Here is an antibody fragment, a heavy-chain domain (VH) paired with a light-chain domain (VL), set against immunity protein 50 from Enterobacterales. Every pose and every verdict below comes from a structure prediction model's view of the interface; nothing has been measured in the lab. Residues are numbered straight along each chain.

Target: MFIENKPDEIELLSFFESEPVSFKRENVSFLYTAKNQYGLSVYFSFSIVEGWIQYSIKLHDNEISHACIDGVNSFSIRNDKLGDYIYIEVATENLINKVEIRIKPDIKISSVVR

Starting design: VH: EVQLVESGGGLVQPGGSLRLSCAASGFTLRNYWLSWVRQAPGKGLEWVSVIYPGDRTKYADSVKGRFTISRHNSKNTLYLQMNSLRAEDTAVYYCARILFVFDVWGQGTTVTVSS VL: DIVMTQSPSFLSASVGDRVTITCRASQGFSFFLAWYQQKPGKAPKLLIYAVSKLGSGVPSRFSGSGSGTEFTLTISSLQPEDFATYYCQQLSPNLRATFGQGTKLEIK

Backbone model:
């Protein structure tokens, strides 16, 4: 499985406000990072061809949240009254996993399984 | 504290079988990519296998068809079933967690394949 | 598969020296490049990830750099505890890792 639909590079740059670490020869996998003034940082990595996302949230270099998400077909940047967020939805046989990642004004993650 | 602890190594004859275990503490292993890496005496590191959260697996060509990586989520334990063992499988076997790279390693367990 | 080649394979140096170890990939770019330190009888320990970022608790005398197919690990002022074997490693997006053959750093 591979990621068929994702935000383009300009949208991701605007969201993270940093250039990705990119594997330029193929441009098929990326690492984005963001850090706030309180020492929280987010590491967000994905592979288009392998269909996975990995994210990690750290506070002063200590990991406080992490996930590896396999079977990713799409993810998007969405907007609501609280601002922009990354939305990831992965469906398996009986379950839908939903993840929301916000950077501004504060770094927040929401993960729900239905 | 995050730890990985391997066990199950030993002396075995060529053609024999062993199952290695890797107990994880301080984190839930189902949420990570997990790998086995081996090191023959006096040699460098060689990647062996990886397992994904969705139980997708991959193997080095040298062990494909003979080794099986698996896990038991309720025991928080990773396994490596090694069948049809050969002298060249003699090594220290490490389990490792993948967080962008191999960030946490176990202490290793020694497998010796000898007649 | 991507072959990682380290240079030199063996290095003799004194405390206080600046040392540099080079790692070359057989083809361009994969996923991440890391450096590990391994002492005799011990497991490898992460030093550098993503080419240049320090692992947790790693002293600032260690640094990494490079791009494309060529990468370096530098120790700015060698300490007694730094005598070890060093490995570079590339982790491609398909999670098939490959390691350099290692560089053994010994006391002169």
């Amino acid at each position: 499985m591979f990621i068929e639909n994702k935000p383009d590079e300009i949208e991701l740059l605007s969201f993270f406000e940093s250039e990705p670490v990119s594997f330029k020869r193929e441009n098929v996998s990326f690492l984005y990072t963001a850090k706030n003034q309180y020492g929280l940082s987010v590491y967000f990595s994905f592979s288009i061809v392998e269909g996975w996302i990995q994210y990690s949230i750290k506070l002063h270099d200590n990991e406080i949240s992490h996930a590896c998400i396999d079977g990713v077909n799409s993810f998007s940047i969405r907007n609501d009254k609280l601002g922009d967020y990354i939305y990831i939805e992965v469906a398996t046989e009986n379950l839908i996993n939903k993840v929301e990642i916000r950077i501004k004004p504060d770094i927040k993650i929401s993960s729900v399984v239905r | 504290e995050v730890q990985l602890v391997e066990s199950g190594g030993g002396l075995v004859q060529p053609g024999g079988s062993l199952r290695l275990s890797c107990a994880a503490s301080g984190f839930t292993l189902r949420n990570y990519w997990l790998s086995w890496v081996r090191q023959a005496p006096g040699k460098g590191l060689e990647w062996v296998s990886v397992i994904y959260p969705g139980d997708r697996t991959k193997y080095a060509d040298s062990v494909k068809g003979r080794f099986t990586i698996s896990r038991h989520n309720s025991k928080n334990t990773l396994y490596l079933q090694m069948n049809s063992l050969r002298a060249e499988d003699t090594a220290v076997y490490y389990c490792a967690r993948i967080l962008f790279v191999f960030d946490v390693w176990g202490q290793g367990t020694t497998v010796t394949v000898s007649s | 598969d991507i072959v990682m080649t380290q240079s030199p394979s063996f290095l003799s140096a004194s405390v206080g020296d600046r040392v540099t170890i080079t790692c070359r990939a057989s083809q361009g770019f994969s996923f991440f490049l890391a450096w590990y330190q391994q002492k005799p009888g011990k497991a490898p320990k992460l030093l550098i990830y993503a080419v240049s970022k320090l692992g947790s608790g790693v002293p600032s005398r260690f640094s990494g750099s490079g791009s494309g197919t060529e990468f370096t690990l530098t120790i700015s002022s060698l300490q007694p505890e730094d005598f070890a074997t060093y490995y570079c490693q590339q982790l491609s997006p398909n999670l098939r890792a490959t390691f350099g053959q290692g560089t053994k750093l010994e006391i002169k």

How does it sit? VH does most of the work. In its third loop, Phe100 packs among the target's Leu31, Tyr43, Ser45, Gln54 and Ser56, and its backbone hydrogen-bonds to Gln54, while Leu99 packs against His66. In the first loop, Tyr32 hydrogen-bonds to Glu63 and Trp33 covers Trp52, Gln54 and Cys68. In the second, Arg56 and Lys58 pair with acidic Glu50, and Arg56 also reaches Asp70. VL adds a lighter edge: Phe29 on Phe23, Phe31 on Ser29, and Pro93 and Asn94 near Trp52 and Glu50. This design is our first incumbent.

Begin in the third VH loop, with leucine 99 to arginine and phenylalanine 100 to serine. The old pair supplies the contacts with His66 and with the Leu31 to Ser56 group. Tell me whether this double replacement affects how the binder binds the target.

Prediction: It seems to; binding weakens greatly, and the incumbent stays. The model no longer places either new side chain dependably. Probably a charge and a small polar group cannot stand in for two greasy side chains, though the pair cannot be split.

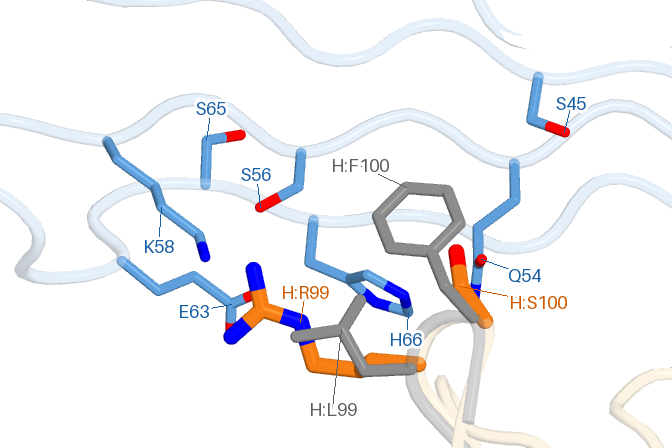
VH leucine 99 to arginine and phenylalanine 100 to serine, near the target's Gln54, Glu63 and His66, laid onto the incumbent's pose; old side chains gray, new ones orange, target residues blue. Dashes in these pictures mark polar contacts in a single prediction; the text counts only contacts that most of the models share.

Now take VH Leu99 alone, still resting on His66. What does leucine 99 to aspartate do to binding?

Prediction: It weakens binding, again by a large amount, so the incumbent holds its place. Asp99 has no reliable position in the model. A likely reason is that a negative charge gives up the greasy contact leucine makes.

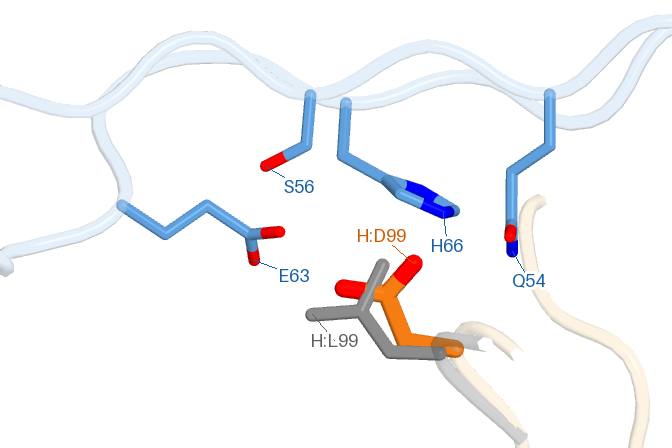
VH leucine 99 to aspartate, near the target's Gln54, Glu63 and His66, laid onto the incumbent's pose.

The next candidate changes both chains: VH tyrosine 52 to asparagine, in the second loop, where the tyrosine packs on Asp70, and VL phenylalanine 29 to tyrosine, in the first loop, where the phenylalanine packs on Phe23. Would this variant be a stronger or a weaker candidate for binding the target?

Prediction: Weaker, it seems, and by a wide margin; the incumbent is unchanged. Neither new residue settles into a trustworthy pose. Asparagine lacks tyrosine's aromatic ring, which may matter, but the two replacements arrive together and the blame cannot be divided.

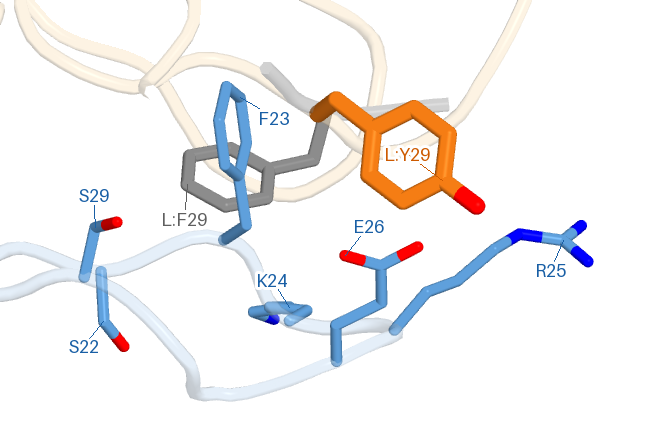
VL phenylalanine 29 to tyrosine, near the target's Phe23, Lys24 and Ser29.

At the start of the third VH loop, Arg97 only grazes the target's Glu63. If you can, please tell me: with arginine 97 to asparagine, does the binder become less sticky toward the target?

Prediction: Yes, much less sticky, and the incumbent remains. Asn97 finds no dependable pose. The replacement removes a positive charge near an acidic residue, but so slight a contact hardly explains so large a drop.

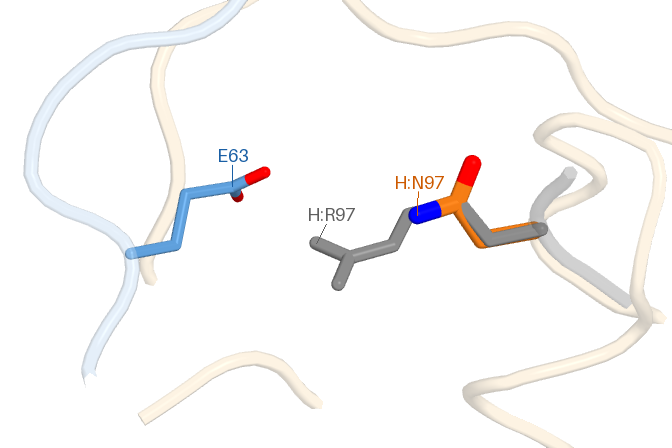
VH arginine 97 to asparagine, near the target's Glu63, laid onto the incumbent's pose.

Return to VL Phe29, on its own this time, packing on Phe23. Tell me whether phenylalanine 29 to valine affects how the binder binds the target.

Prediction: It doesn't appear to; the two rank about level, and the incumbent stays. Val29 still packs on Phe23, and neighboring VL Phe31 picks up Phe30. A smaller greasy side chain seems to be enough here.

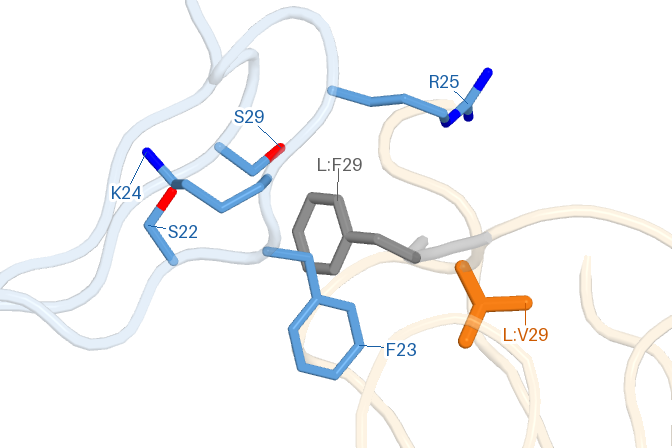
VL phenylalanine 29 to valine, near the target's Phe23, Lys24 and Ser29.

Another pair: VH tyrosine 32 to phenylalanine, in the first loop, where the tyrosine hydrogen-bonds to Glu63 and packs on His66, and VL tyrosine 49 to arginine, in the framework, where the tyrosine brushes Tyr43 and Lys58. What does this double replacement do to binding?

Prediction: It weakens binding severely, and the incumbent is kept. Neither new side chain is placed with confidence. Phenylalanine has no hydroxyl to bond with Glu63, and arginine brings a positive charge toward the target's Lys58; either could contribute, and nothing here separates them.

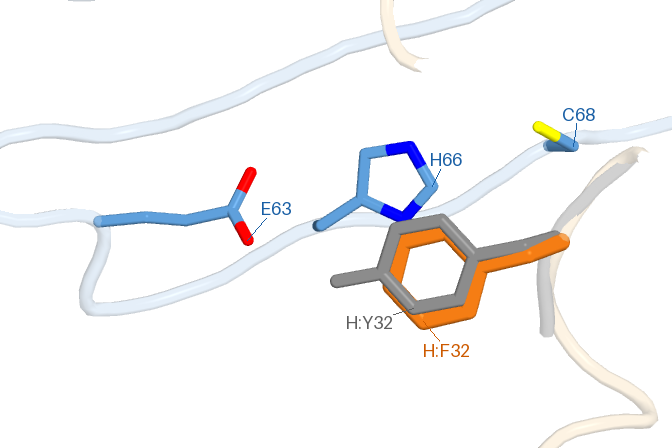
VH tyrosine 32 to phenylalanine, near the target's Glu63, His66 and Cys68, laid onto the incumbent's pose.

In the first VL loop, Gly28 has only a passing touch with Arg25. Would the glycine 28 to leucine variant be a stronger or a weaker candidate for binding the target?

Prediction: Neither; it seems equivalent, so the incumbent carries on. Leu28 brushes Lys24 instead, and VH Phe100 loses its packing on Ser45. This spot probably lies too far out on the edge for added bulk to count for much.

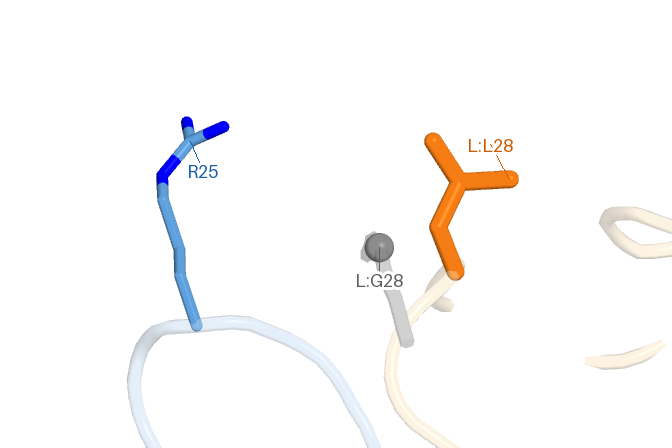
VL glycine 28 to leucine, near the target's Arg25.

Here is a candidate with two replacements in third loops: VH phenylalanine 100 to tyrosine, at the residue packed among Leu31, Tyr43, Ser45, Gln54 and Ser56, and VL proline 93 to isoleucine, where the proline packs on Ser29 and its backbone hydrogen-bonds to Trp52. If you can, please tell me: does the binder become less sticky toward the target?

Prediction: Yes, plainly less sticky, and the incumbent stands. Neither residue keeps a reliable pose. Tyrosine's extra hydroxyl may suit the greasy part of that contact poorly, but the isoleucine could equally be responsible.

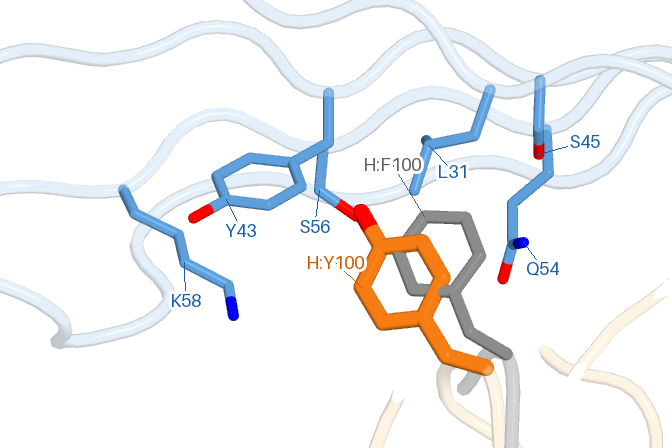
VH phenylalanine 100 to tyrosine, near the target's Leu31, Tyr43, Gln54 and Ser56.

Consider VL Pro93 alone, with the same contacts to Ser29 and Trp52. Tell me whether proline 93 to valine affects how the binder binds the target.

Prediction: It seems to; binding weakens, clearly though not drastically, and the incumbent remains. Val93 keeps the backbone hydrogen bond to Trp52 and packs on that residue in place of Ser29. These contacts do not explain the loss.

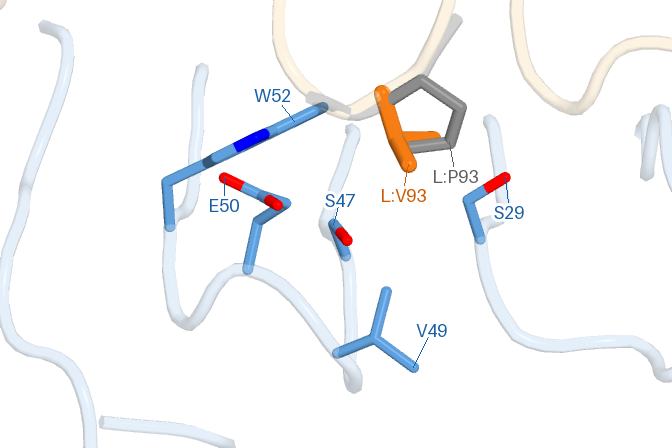
VL proline 93 to valine, near the target's Ser29, Val49, Glu50 and Trp52.

What does VL phenylalanine 29 to isoleucine do to binding, given that the phenylalanine packs on Phe23?

Prediction: Nothing notable; binding holds steady, and so does the incumbent. Ile29 makes no lasting contact of its own, but next-door VL Ser30 now packs on Phe23. That neighbor may make up for what is lost.

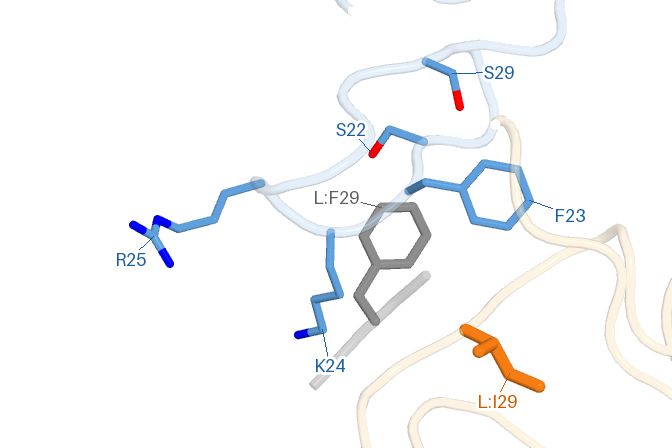
VL phenylalanine 29 to isoleucine, near the target's Phe23, Lys24 and Ser29.

Trim the same VL residue, and its packing on Phe23, further still. Would the phenylalanine 29 to alanine variant be a stronger or a weaker candidate for binding the target?

Prediction: Neither; it seems equivalent, and the incumbent is retained. Ala29 just skims Phe23, VL Pro93 moves onto that residue, and VH Phe100 gives up Ser45. The interface apparently does not depend on a large side chain at this position.

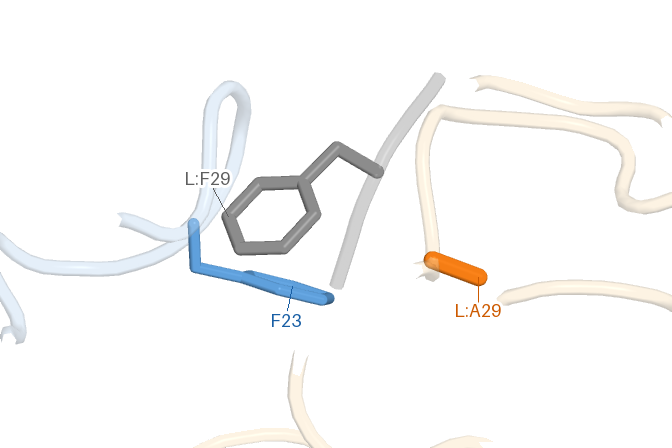
VL phenylalanine 29 to alanine, near the target's Phe23, with the old binder laid onto the new pose.

Back to VL Pro93, which packs on Ser29 and bonds through its backbone to Trp52. If you can, please tell me: with proline 93 to phenylalanine, does the binder become less sticky toward the target?

Prediction: No, about equally sticky, so the incumbent stays. Phe93 keeps the backbone bond and packs on Val28, Val49 and Glu50, while VH Phe100 loses Ser45. The larger aromatic side chain perhaps earns enough new contact to offset what goes.

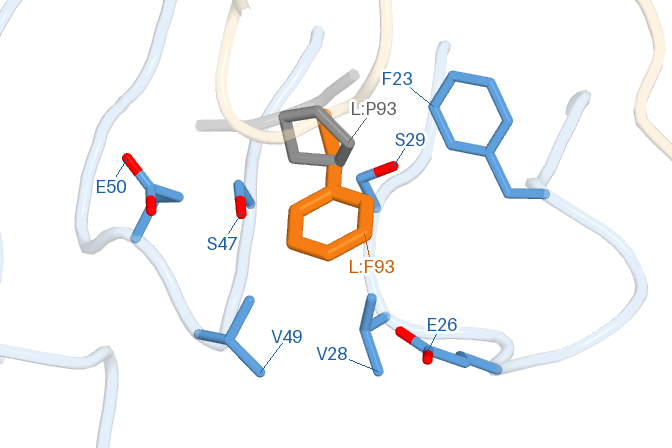
VL proline 93 to phenylalanine, near the target's Val28, Ser29, Val49 and Glu50.

In the third VH loop, Ile98 sits beside the busy Phe100 but itself only skims Gln54. Tell me whether isoleucine 98 to valine affects how the binder binds the target.

Prediction: It doesn't appear to, and the incumbent is unchanged. Val98 skims Gln54 as before, though Phe100 loses its backbone hydrogen bond to Gln54 and its packing on Ser56. The replacement is mild, one greasy side chain for a slightly smaller one, which fits the small effect.

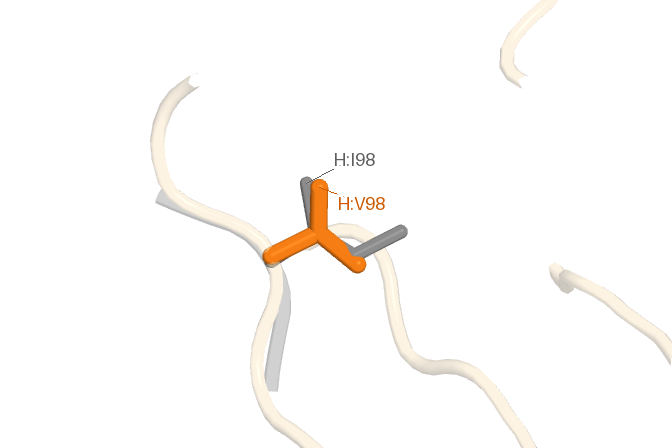
VH isoleucine 98 to valine, with no target residue close enough to be drawn.

Two replacements now share the first VL loop: phenylalanine 29 to isoleucine, at the residue on Phe23, and phenylalanine 31 to methionine, at the residue on Ser29. What do they do to binding?

Prediction: Nothing notable; binding holds steady, and the incumbent keeps its place. Ile29 has no firm contact, while Met31 packs on Val21, Phe23 and Leu31. Methionine is greasy too, so it can plausibly serve among these neighbors.

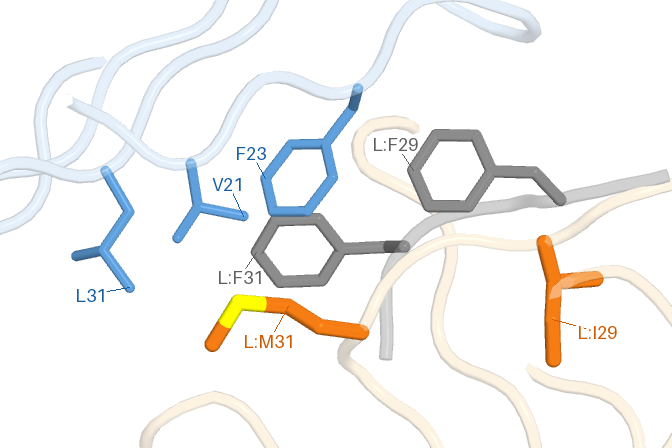
VL phenylalanine 29 to isoleucine and phenylalanine 31 to methionine, near the target's Val21, Phe23 and Leu31, with the old binder laid onto the new pose.

In the second VH loop, Pro53 packs on Cys68. Would the proline 53 to glutamate variant be a stronger or a weaker candidate for binding the target?

Prediction: Weaker, it seems, by a large margin; the incumbent stays. Glu53 has no dependable pose. It is longer than proline and negatively charged, with the target's Asp70 nearby, and either property could hurt.

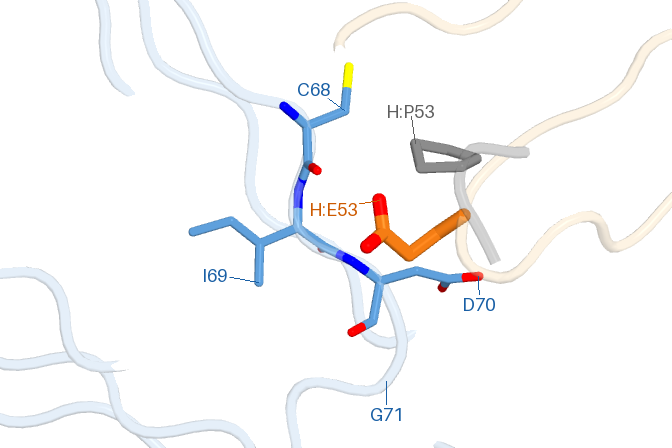
VH proline 53 to glutamate, near the target's Cys68, Ile69 and Asp70, laid onto the incumbent's pose.

What if the newcomer at that position, against Cys68, carries no charge? If you can, please tell me: with VH proline 53 to tyrosine, does the binder become less sticky toward the target?

Prediction: Yes, far less sticky, and the incumbent remains. Tyr53 is not placed reliably either. Since it is uncharged, charge cannot be the whole story; both newcomers are bulkier than proline, so size is a reasonable suspect.

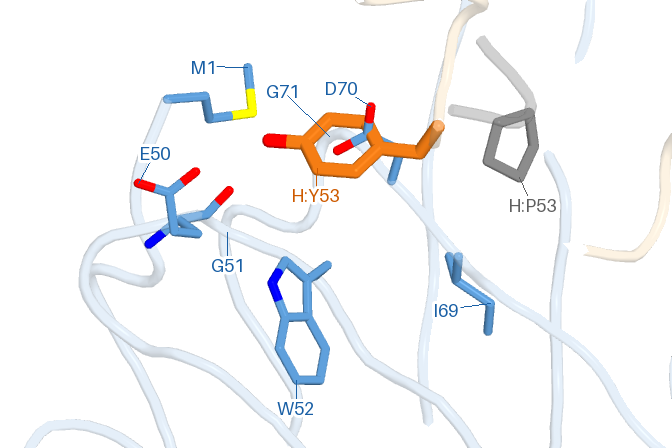
VH proline 53 to tyrosine, near the target's Glu50, Trp52 and Asp70, laid onto the incumbent's pose.

This candidate joins VH leucine 29 to phenylalanine, in the first loop, where the leucine has no steady contact with the target, to VL phenylalanine 31 to alanine, where the phenylalanine packs on Ser29. Tell me whether the pair affects how the binder binds the target.

Prediction: It seems to; binding improves, and this variant becomes the incumbent, carrying both replacements forward. VH Phe29 still has no steady contact, and VL Ala31 packs on Phe23. The contacts do not account for the gain, nor do they show which replacement brings it.

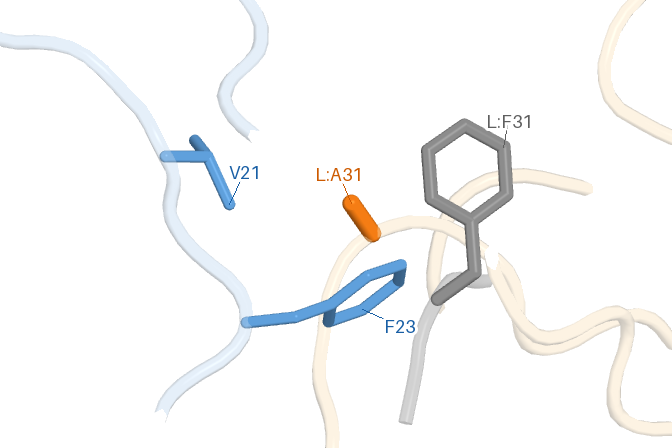
VL phenylalanine 31 to alanine, near the target's Val21 and Phe23, with the old binder laid onto the new pose.

On this new incumbent, look at VH Arg30, in the first loop, which makes no steady contact with the target. What does arginine 30 to serine do to binding?

Prediction: It strengthens binding, and the variant takes over as incumbent with serine 30 added. Ser30 makes no steady contact either, but VL Lys53 now packs on Leu31. Losing a long charged side chain may ease the fit, though the contacts do not show how.

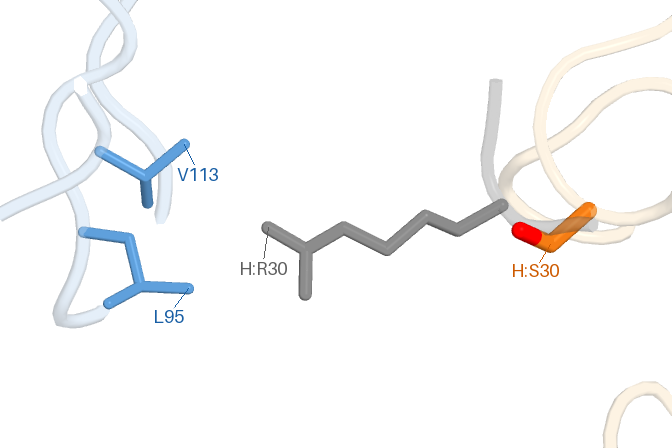
VH arginine 30 to serine, near the target's Leu95 and Val113.

So the best design overall is the starting one with three replacements: VH leucine 29 to phenylalanine, VH arginine 30 to serine and VL phenylalanine 31 to alanine. It is predicted to bind far better than the start, with moderate confidence in its interface.

Best design: VH: EVQLVESGGGLVQPGGSLRLSCAASGFTFSNYWLSWVRQAPGKGLEWVSVIYPGDRTKYADSVKGRFTISRHNSKNTLYLQMNSLRAEDTAVYYCARILFVFDVWGQGTTVTVSS VL: DIVMTQSPSFLSASVGDRVTITCRASQGFSAFLAWYQQKPGKAPKLLIYAVSKLGSGVPSRFSGSGSGTEFTLTISSLQPEDFATYYCQQLSPNLRATFGQGTKLEIK

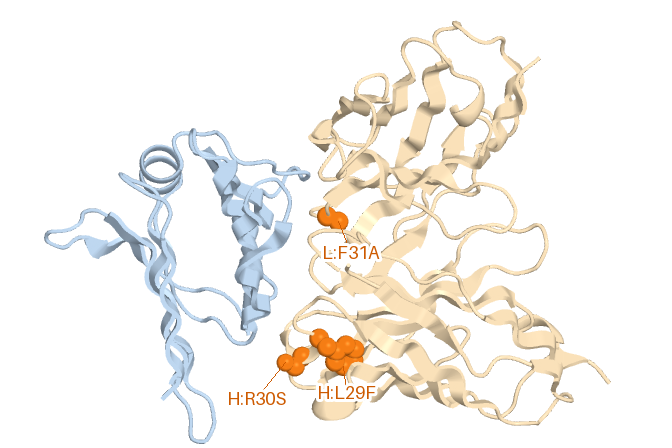
The whole final complex, target pale blue and binder pale orange, with the side chains that differ from the start shown as orange spheres.

What, then, does this target want from a binder? The predictions favor a greasy, aromatic center. VH Phe100 fills it in both the first and the final design, and serine or tyrosine there goes with weaker predicted binding, though always alongside another replacement. Beside it, keep Leu99 greasy: aspartate alone is predicted to be very costly. Keep Arg97 as well, since asparagine fares badly for reasons the contacts leave open.

In the second VH loop, the predictions favor compact proline at 53, with both glutamate and tyrosine faring far worse. Lys58 pairs with the target's Glu50 throughout, so a positive charge looks suited there, though no trial tests it. Tyr32 and Tyr52 look worth keeping for their contacts with Glu63, His66 and Asp70, but each is replaced only in company, so their own weight is uncertain.

The VL edge is more forgiving. Position 29 accepts valine, isoleucine or alanine with little predicted change, and position 28 accepts leucine. Position 93 is choosier: phenylalanine holds level with proline, while valine weakens predicted binding. At VL 31, alanine belongs to a favored pair, and at VH 30 small, neutral serine is preferred to arginine. Above all, avoid putting charge at VH 99 or bulk at VH 53.